Nanobody mutations against a Planctomycetaceae STAS domain protein

The site on this STAS domain-containing protein from Planctomycetaceae posed a mixed chemical problem. Its strands and loops placed acidic side chains close to aromatic and aliphatic ones, so a binder had to cover greasy surface without leaving charged groups buried and unpaired. Every structure and binding outcome here was predicted by computer, and none was measured.

Target sequence: MKTAQETFDVYQSGELCVIGFGDRDPLDISVPDCQDELNRLIEKTGGKALAVDMTGLKLIASGMLGLLASLNRDGVRVMLFNPSEDILEVLDITNLNQLISTHTVEV

Starting nanobody, numbered sequentially along the chain: DVQLVESGGGLVQPGGSLRLSCAASESIAGIFRMAWYRQGPGEQRELVAVILGPGPTFYADSVKGRFTISRDNAKNMVYLLMSNLRPEDTAVYYCNRINREPWGQGTQVTVSS

The two are predicted to dock like this:
Amino acid sequence: MKTAQETFDVYQSGELCVIGFGDRDPLDISVPDCQDELNRLIEKTGGKALAVDMTGLKLIASGMLGLLASLNRDGVRVMLFNPSEDILEVLDITNLNQLISTHTVEV
Amino acid sequence: DVQLVESGGGLVQPGGSLRLSCAASESIAGIFRMAWYRQGPGEQRELVAVILGPGPTFYADSVKGRFTISRDNAKNMVYLLMSNLRPEDTAVYYCNRINREPWGQGTQVTVSS
């Protein structure tokens, strides 16, 4: 059964899961709810990698970065599409850029 | 707000094909994410296909390999080519910028013998 609330949109599922937050304000997203939803998605699909569409997002909550790092610790390769320069700087300052890869999708 | 009008739905036999169209009231050239959703009877609306900018596309597992999303920025159109249709593809299909109001009326696709 699908959850009644969704903190993200699933673009693709499988060994590679691709998600995005759309126009949701990532600072307003419940990190515990997102964690539960991501865990369910990965368990259901057997996903080994997660790509997150960050296009248009200027900021990200520190708890969200912690969630992504915890998925990496659990063996899920995490990558971000089109992170802003501010998000890239946060990844660098926190040293999460060593765990989380980034990619630019052409316009 | 950008108004989106879906069309091209209809009744089709299993194994058949349809192409859905989404006409935008304004230029979509600056809109990075475009998507198709569907809502079957008694179900929540679900994302079916996404196109990011000029190229990368993603699909729900249930339609992967059978559906193709595309866009034509010059015509302000987004398309969903559906092939090898199954009864479970029966739904109202919506075009959207990913969870943004307003939603259009959608276009009904019915796959039945």

In the starting model, the binder's Leu47, Val50, Leu52, Phe58 and Ile98 gathered around target Tyr11. Binder Arg33 and Arg100 formed salt bridges with target Asp53 and Asp23, respectively, while CDR2 reached the target's C-terminal residues, Val105 to Val107. Each step mutated the binder in the best design so far and was compared with that design.

Step 1. Ile98→Gly. Predicted outcome: a large loss of affinity. This CDR3 isoleucine had rested against target Asp9 and Tyr11, and without it the binder could not be placed reliably. Removing the side chain probably left a gap that this version of the binder could not make up for.

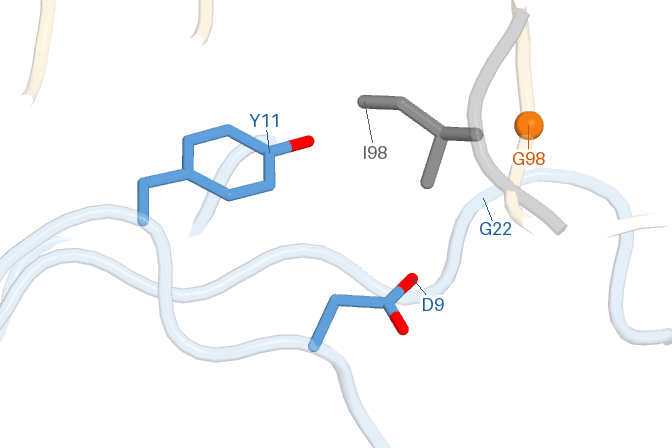
Ile98→Gly laid onto the earlier pose near target Asp9, Tyr11 and Gly22, with the old side chain gray, the new residue orange and target residues blue. Throughout, dashed lines are the polar contacts of just the one model drawn; the description keeps to bonds found in a majority of the models.

Step 2. With Val50→Leu in place, the target was predicted to be engaged less well than by the starting design. Both side chains at this CDR2 position touched target Tyr11, so the contacts did not explain the loss. The longer leucine may have fitted less comfortably against the ring.

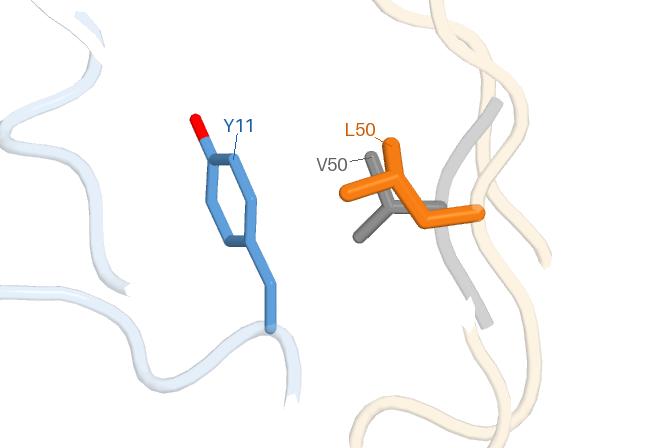
Val50→Leu beside target Tyr11.

Step 3. For Pro54→Arg, predicted binding improved. The CDR2 proline had lain against target Glu106 and Val107. Arginine kept the Val107 contact and made a backbone-to-backbone hydrogen bond with Glu106. No salt bridge appeared, so the benefit may have come from the main chain, where proline lacks an amide hydrogen and restricts geometry. Arg54 was carried forward.

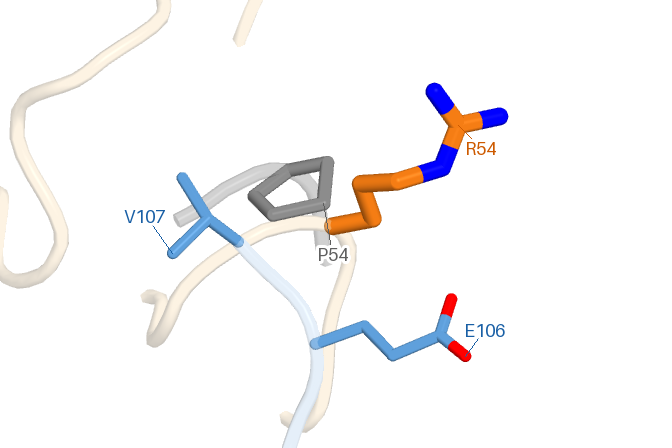
Pro54→Arg beside target Glu106 and Val107.

Step 4. Ile98→Met. Computed outcome: a loss of affinity. Methionine still reached target Asp9 and Tyr11, but hydrogen bonds from binder Asp61 to target Ser13 and from binder Asn99 to target Asp9 disappeared. The flexible, unbranched chain may have seated the binder a little differently.

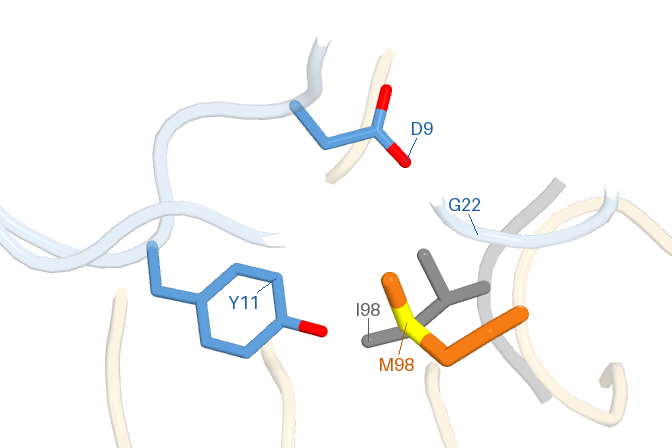
Ile98→Met near target Asp9, Tyr11 and Gly22.

Step 5. With Arg54→Phe + Gly55→Pro, modelled engagement was far poorer than for the best design so far, and no dependable arrangement emerged. Arg54 had supplied the backbone bond to target Glu106, whereas Gly55 had no lasting target contact. Proline may have distorted the CDR2 turn, though its effect could not be separated from that of phenylalanine.

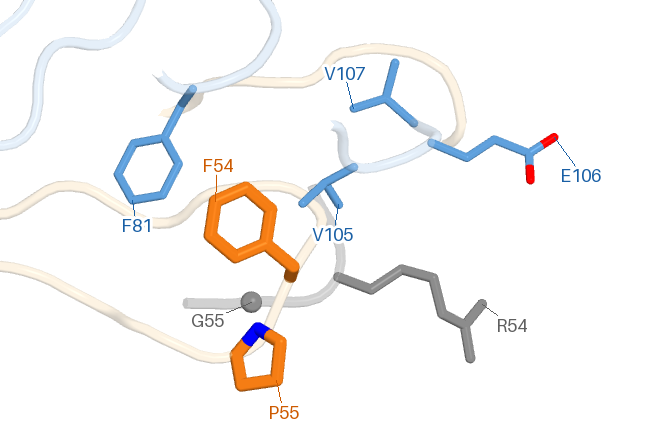
Arg54→Phe + Gly55→Pro near target Phe81 and Val105 to Val107.

Step 6. For Pro56→Leu + Ile98→Gly, binding was predicted to improve. In CDR2, Leu56 did not hold proline's contact with target Val105. Gly98 traded the Asp9 and Tyr11 contacts for a backbone-to-backbone hydrogen bond with target Asp23. Binder Tyr37 replaced Asn99 as the hydrogen-bond partner of Asp9, while binder Arg33 and Asn99 reached target Gly22 and Arg24, respectively. Glycine may have let CDR3 approach this loop more closely. It had fared badly in step 1, before Arg54 and Leu56 were present, so context evidently mattered. Both mutations were kept, with neither earning the credit alone.

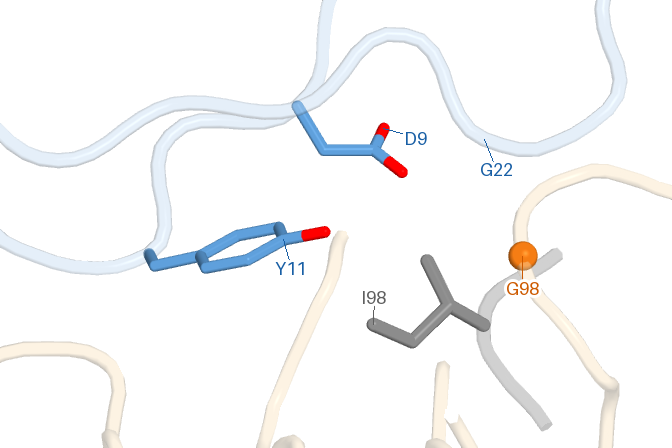
Ile98→Gly near target Asp9, Tyr11 and Gly22.

Step 7. Leu52→Ile. Predicted outcome: lower affinity. This CDR2 leucine had spanned target Tyr11 and Phe81, but isoleucine reached only Phe81. Binder Phe32 lost target Val105 and binder Arg54 lost Val107. New contacts, including a hydrogen bond from binder Arg33 to the target's Gly22 backbone, did not compensate. Branching nearer the main chain may have shifted the loop unfavorably.

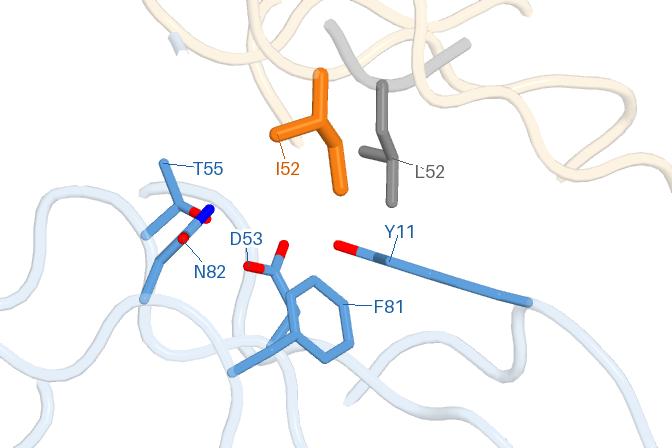
Leu52→Ile among target Tyr11, Asp53 and Phe81.

Step 8. With Gly98→Pro + Arg100→Met in CDR3, the target was expected to be held much more weakly. Pro98 lost the backbone bond to target Asp23 and only grazed Asp9. Met100 still touched Asp23 but, being neutral, could not form a salt bridge. Binder Tyr37 also lost its bond to Asp9. Both mutations removed a polar link to the same aspartate, so either could have contributed.

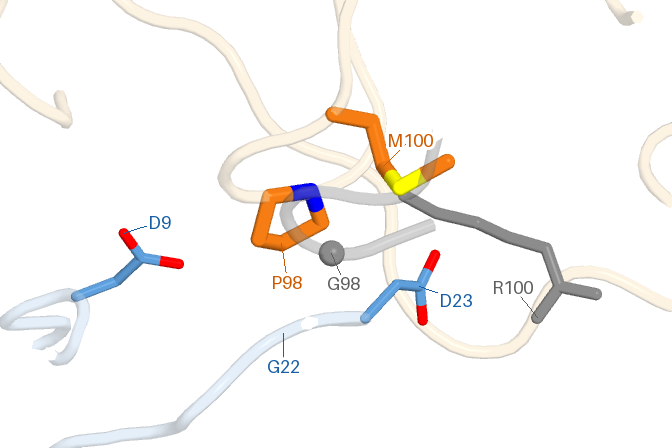
Gly98→Pro + Arg100→Met near target Asp9, Gly22 and Asp23.

Step 9. For Phe32→Gly, computed binding improved. The CDR1 ring had covered target Thr55, Val105 and Val107, whereas glycine merely brushed Thr55 and Val107. Yet binder Arg33 now leaned on Thr55, binder Leu52 met target Asp53, and binder Arg54 regained its backbone bond to Glu106, which had lapsed. The ring may have been keeping its neighbors from settling in. Gly32 was retained.

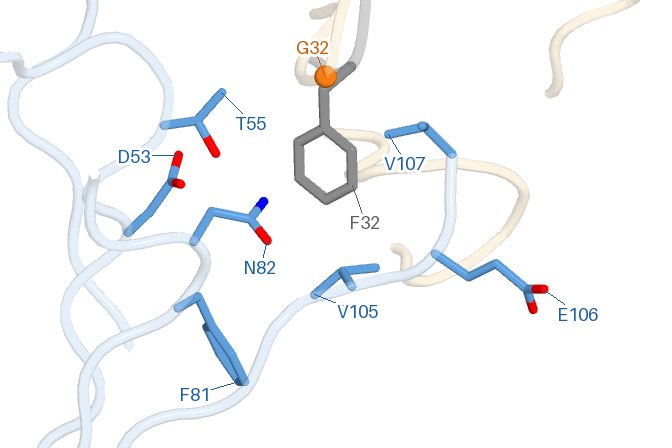
Phe32→Gly near target Thr55, Val105 and Val107.

Step 10. Tyr59→Gly. Modelled outcome: a gain of affinity. Both residues at this CDR2 position made only glancing contact with target Tyr11, but nearby binder Asp61 recovered its hydrogen bond to target Ser13. The effect was probably indirect, perhaps through a freer backbone. Gly59 was carried forward.

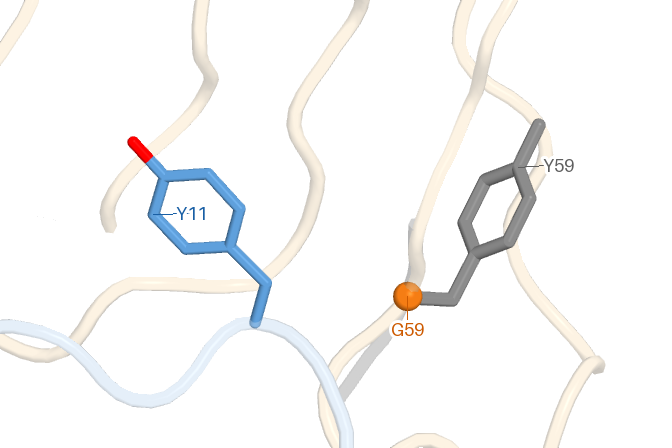
Tyr59→Gly near target Tyr11.

Step 11. With Leu56→Ile + Gly98→Asp, predicted engagement fell far below that of the best design so far. Leu56 had by now settled against target Phe81 and Val105, and isoleucine kept only Val105. Asp98 preserved the backbone bond to target Asp23, but binder Arg33 lost its salt bridge to that residue and binder Tyr37 its bond to Asp9. Repulsion from a new carboxylate near these aspartates was plausible, although the mutation was not tested alone.

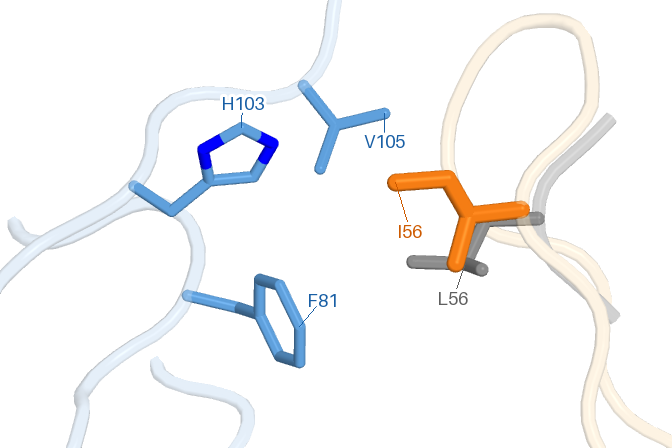
Leu56→Ile near target Phe81, His103 and Val105.

Step 12. For Gly30→Ser, predicted binding suffered. The CDR1 glycine had skimmed target Val107, and serine made no consistent contact. So small a change in contacts offered little explanation, though the loop may have favored glycine's flexibility.

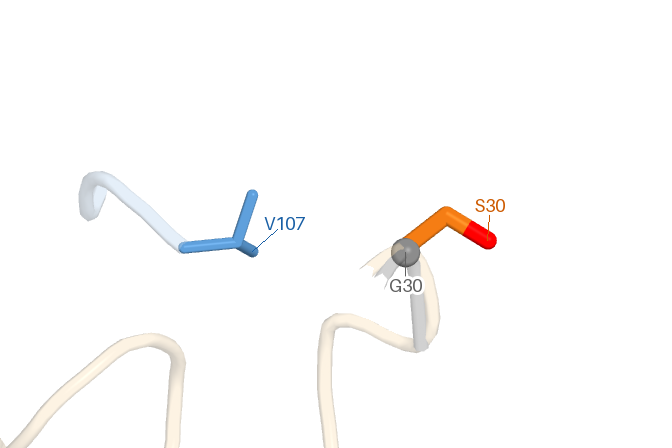
Gly30→Ser near target Val107.

Step 13. Arg33→His. Predicted outcome: a steep loss of affinity. This CDR1 arginine had bridged target Asp23 and Asp53, lain against Gly22 and Thr55, and hydrogen-bonded to the Thr55 backbone. With histidine, the model found no trustworthy placement. Shorter and mostly neutral, it presumably could neither span the aspartates nor balance their charge.

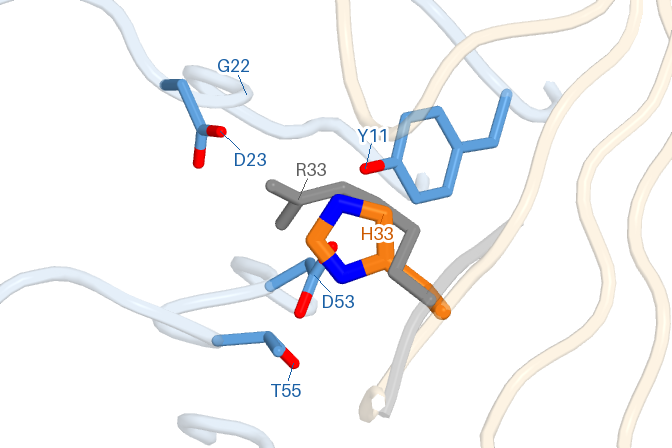
Arg33→His laid onto the earlier pose near target Gly22, Asp23, Asp53 and Thr55.

Step 14. With Gly59→Trp + Arg100→Tyr, the target was predicted to be bound less tightly. Tryptophan hardly reached target Tyr11 and Gln12. Tyrosine stayed against target Asp23 without the salt bridge, binder Arg33 lost its own bridge to Asp23, and binder Leu47 left target Asp9. Lost charge pairing was a likely cause, but bulk at position 59 had also been disfavored in step 10.

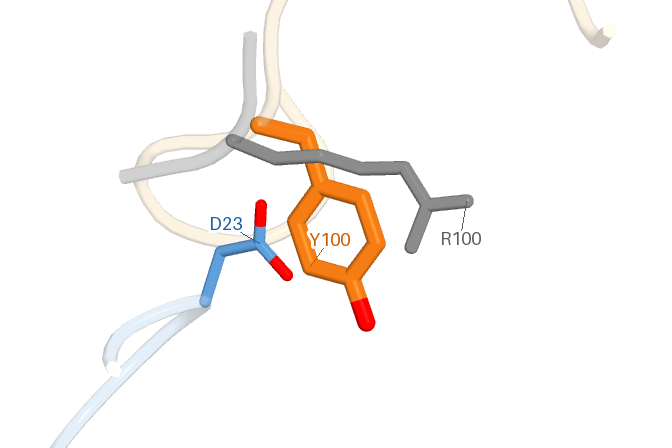
Arg100→Tyr beside target Asp23.

Step 15. For Gly32→Phe + Leu52→Ile, modelled binding suffered greatly. The restored ring touched target Thr55, Asn82, Val105 and Val107, and Ile52 exchanged target Asp53 for Tyr11 while keeping Phe81. Binder Arg33 no longer leaned on Thr55, Arg54 lost its bond to target Glu106, and Leu56 left Phe81. As steps 7 and 9 suggested, both residues may have displaced more useful contacts.

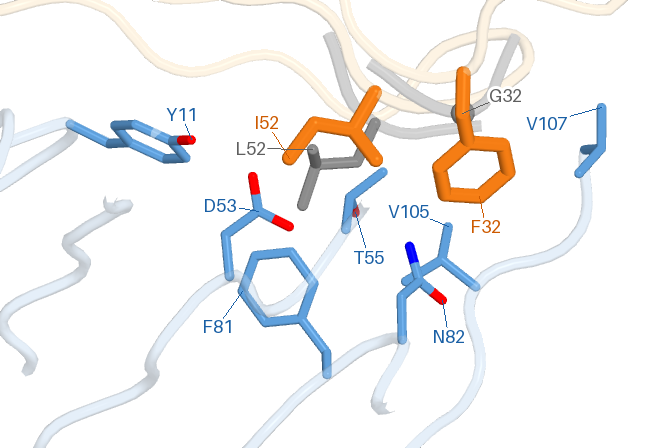
Gly32→Phe + Leu52→Ile near target Tyr11, Thr55, Phe81 and Val107.

Step 16. Val50→Arg. Computed outcome: a large loss of affinity. Valine had sat against target Tyr11, and the arginine variant yielded no credible complex. Together with step 2, this suggested a space too tight for longer side chains, even a positive one on this acidic surface.

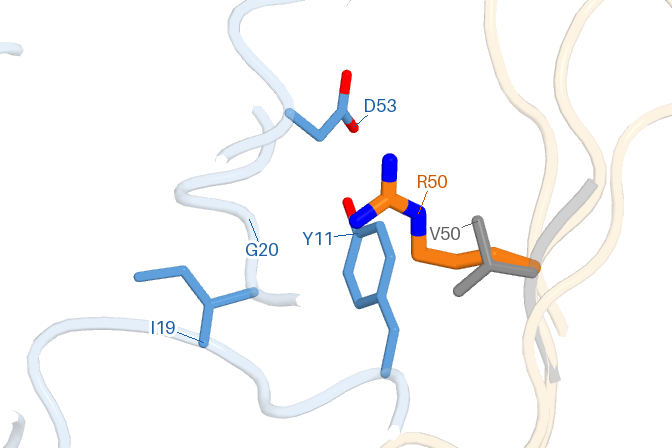
Val50→Arg laid onto the earlier pose near target Tyr11, Ile19, Gly20 and Asp53.

Step 17. With Ala29→Tyr + Gly53→Pro, expected engagement was far weaker, and the binder's position became uncertain. Ala29 in CDR1 had lightly touched target Val107, and Gly53 in CDR2 had skirted Val105 to Val107. Added bulk or a stiffened turn could have disturbed this approach to the target's C terminus.

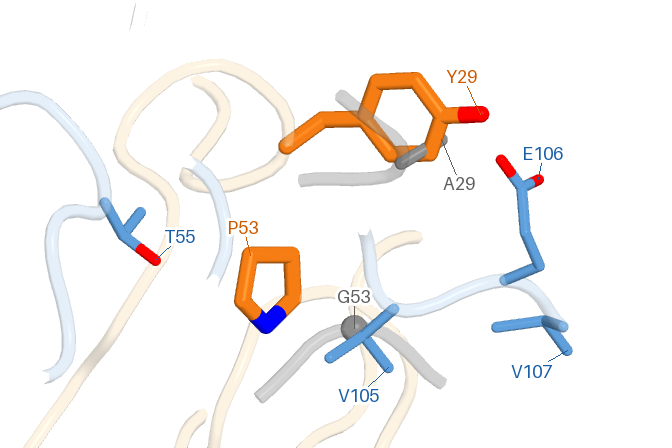
Ala29→Tyr + Gly53→Pro near target Thr55 and Val105 to Val107.

Step 18. For Gly53→Phe, predicted binding fell sharply. The ring made contact with target Thr55 and Val107, but binder Arg33 no longer rested on Thr55, Leu52 lost target Phe81, and Arg54 lost its backbone bond to Glu106. Glycine's light contact had probably reflected a lack of room, with the ring now acting as a wedge.

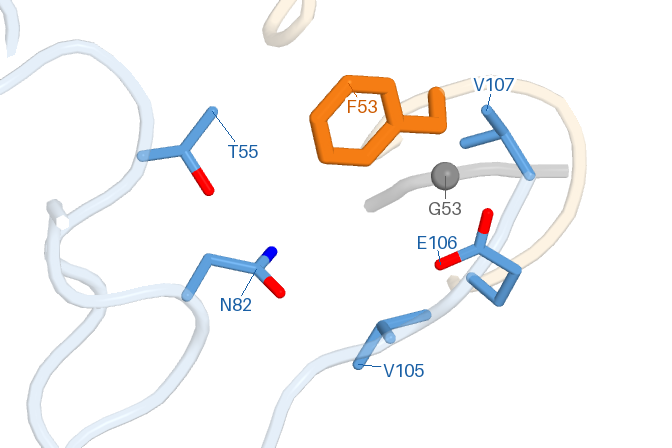
Gly53→Phe near target Thr55, Asn82 and Val105 to Val107.

The best design overall came from step 10 and carried Phe32→Gly + Pro54→Arg + Pro56→Leu + Tyr59→Gly + Ile98→Gly. Its interface was modelled with confidence, and it was predicted to bind far better than the starting nanobody.

Final sequence: DVQLVESGGGLVQPGGSLRLSCAASESIAGIGRMAWYRQGPGEQRELVAVILGRGLTFGADSVKGRFTISRDNAKNMVYLLMSNLRPEDTAVYYCNRGNREPWGQGTQVTVSS

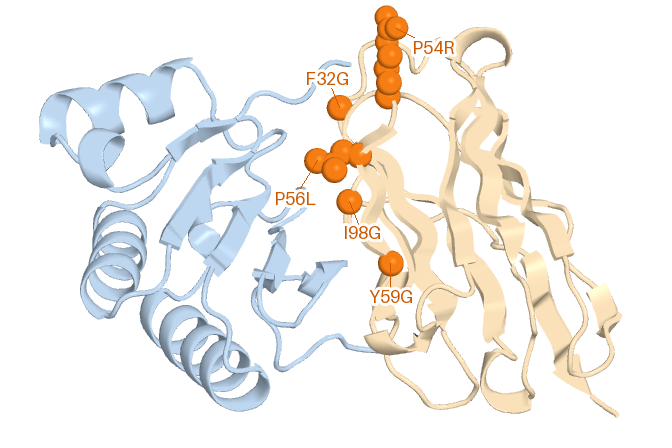
The whole final complex, with the target pale blue, the binder pale orange and side chains that differ from the start as orange spheres.

The predictions favored a binder that met this target's acids with long, positive side chains: Arg33 between target Asp23 and Asp53, and Arg100 at Asp23. Binder Tyr37 and Asp61 added hydrogen bonds to target Asp9 and Ser13. The nonpolar surface suited closely fitted hydrophobes, with binder Leu47, compact Val50 and Phe58 around target Tyr11, and Leu52 and Leu56 against Phe81. Main-chain bonds from binder Arg54 to target Glu106 and from Gly98 to Asp23 completed the interface.

Glycine was preferred at binder positions 30, 32, 53 and 59, and at 98 only alongside Arg54 and Leu56. The predictions argued against replacing Arg33, lengthening Val50 or putting isoleucine at 52. Paired mutations also cast doubt on a neutral residue at 100, an acid at 98 and proline at 53, 55 or 98. Aromatic rings at 32 and 53 were disfavored even though they touched more of the target, apparently because they kept neighboring residues from their partners.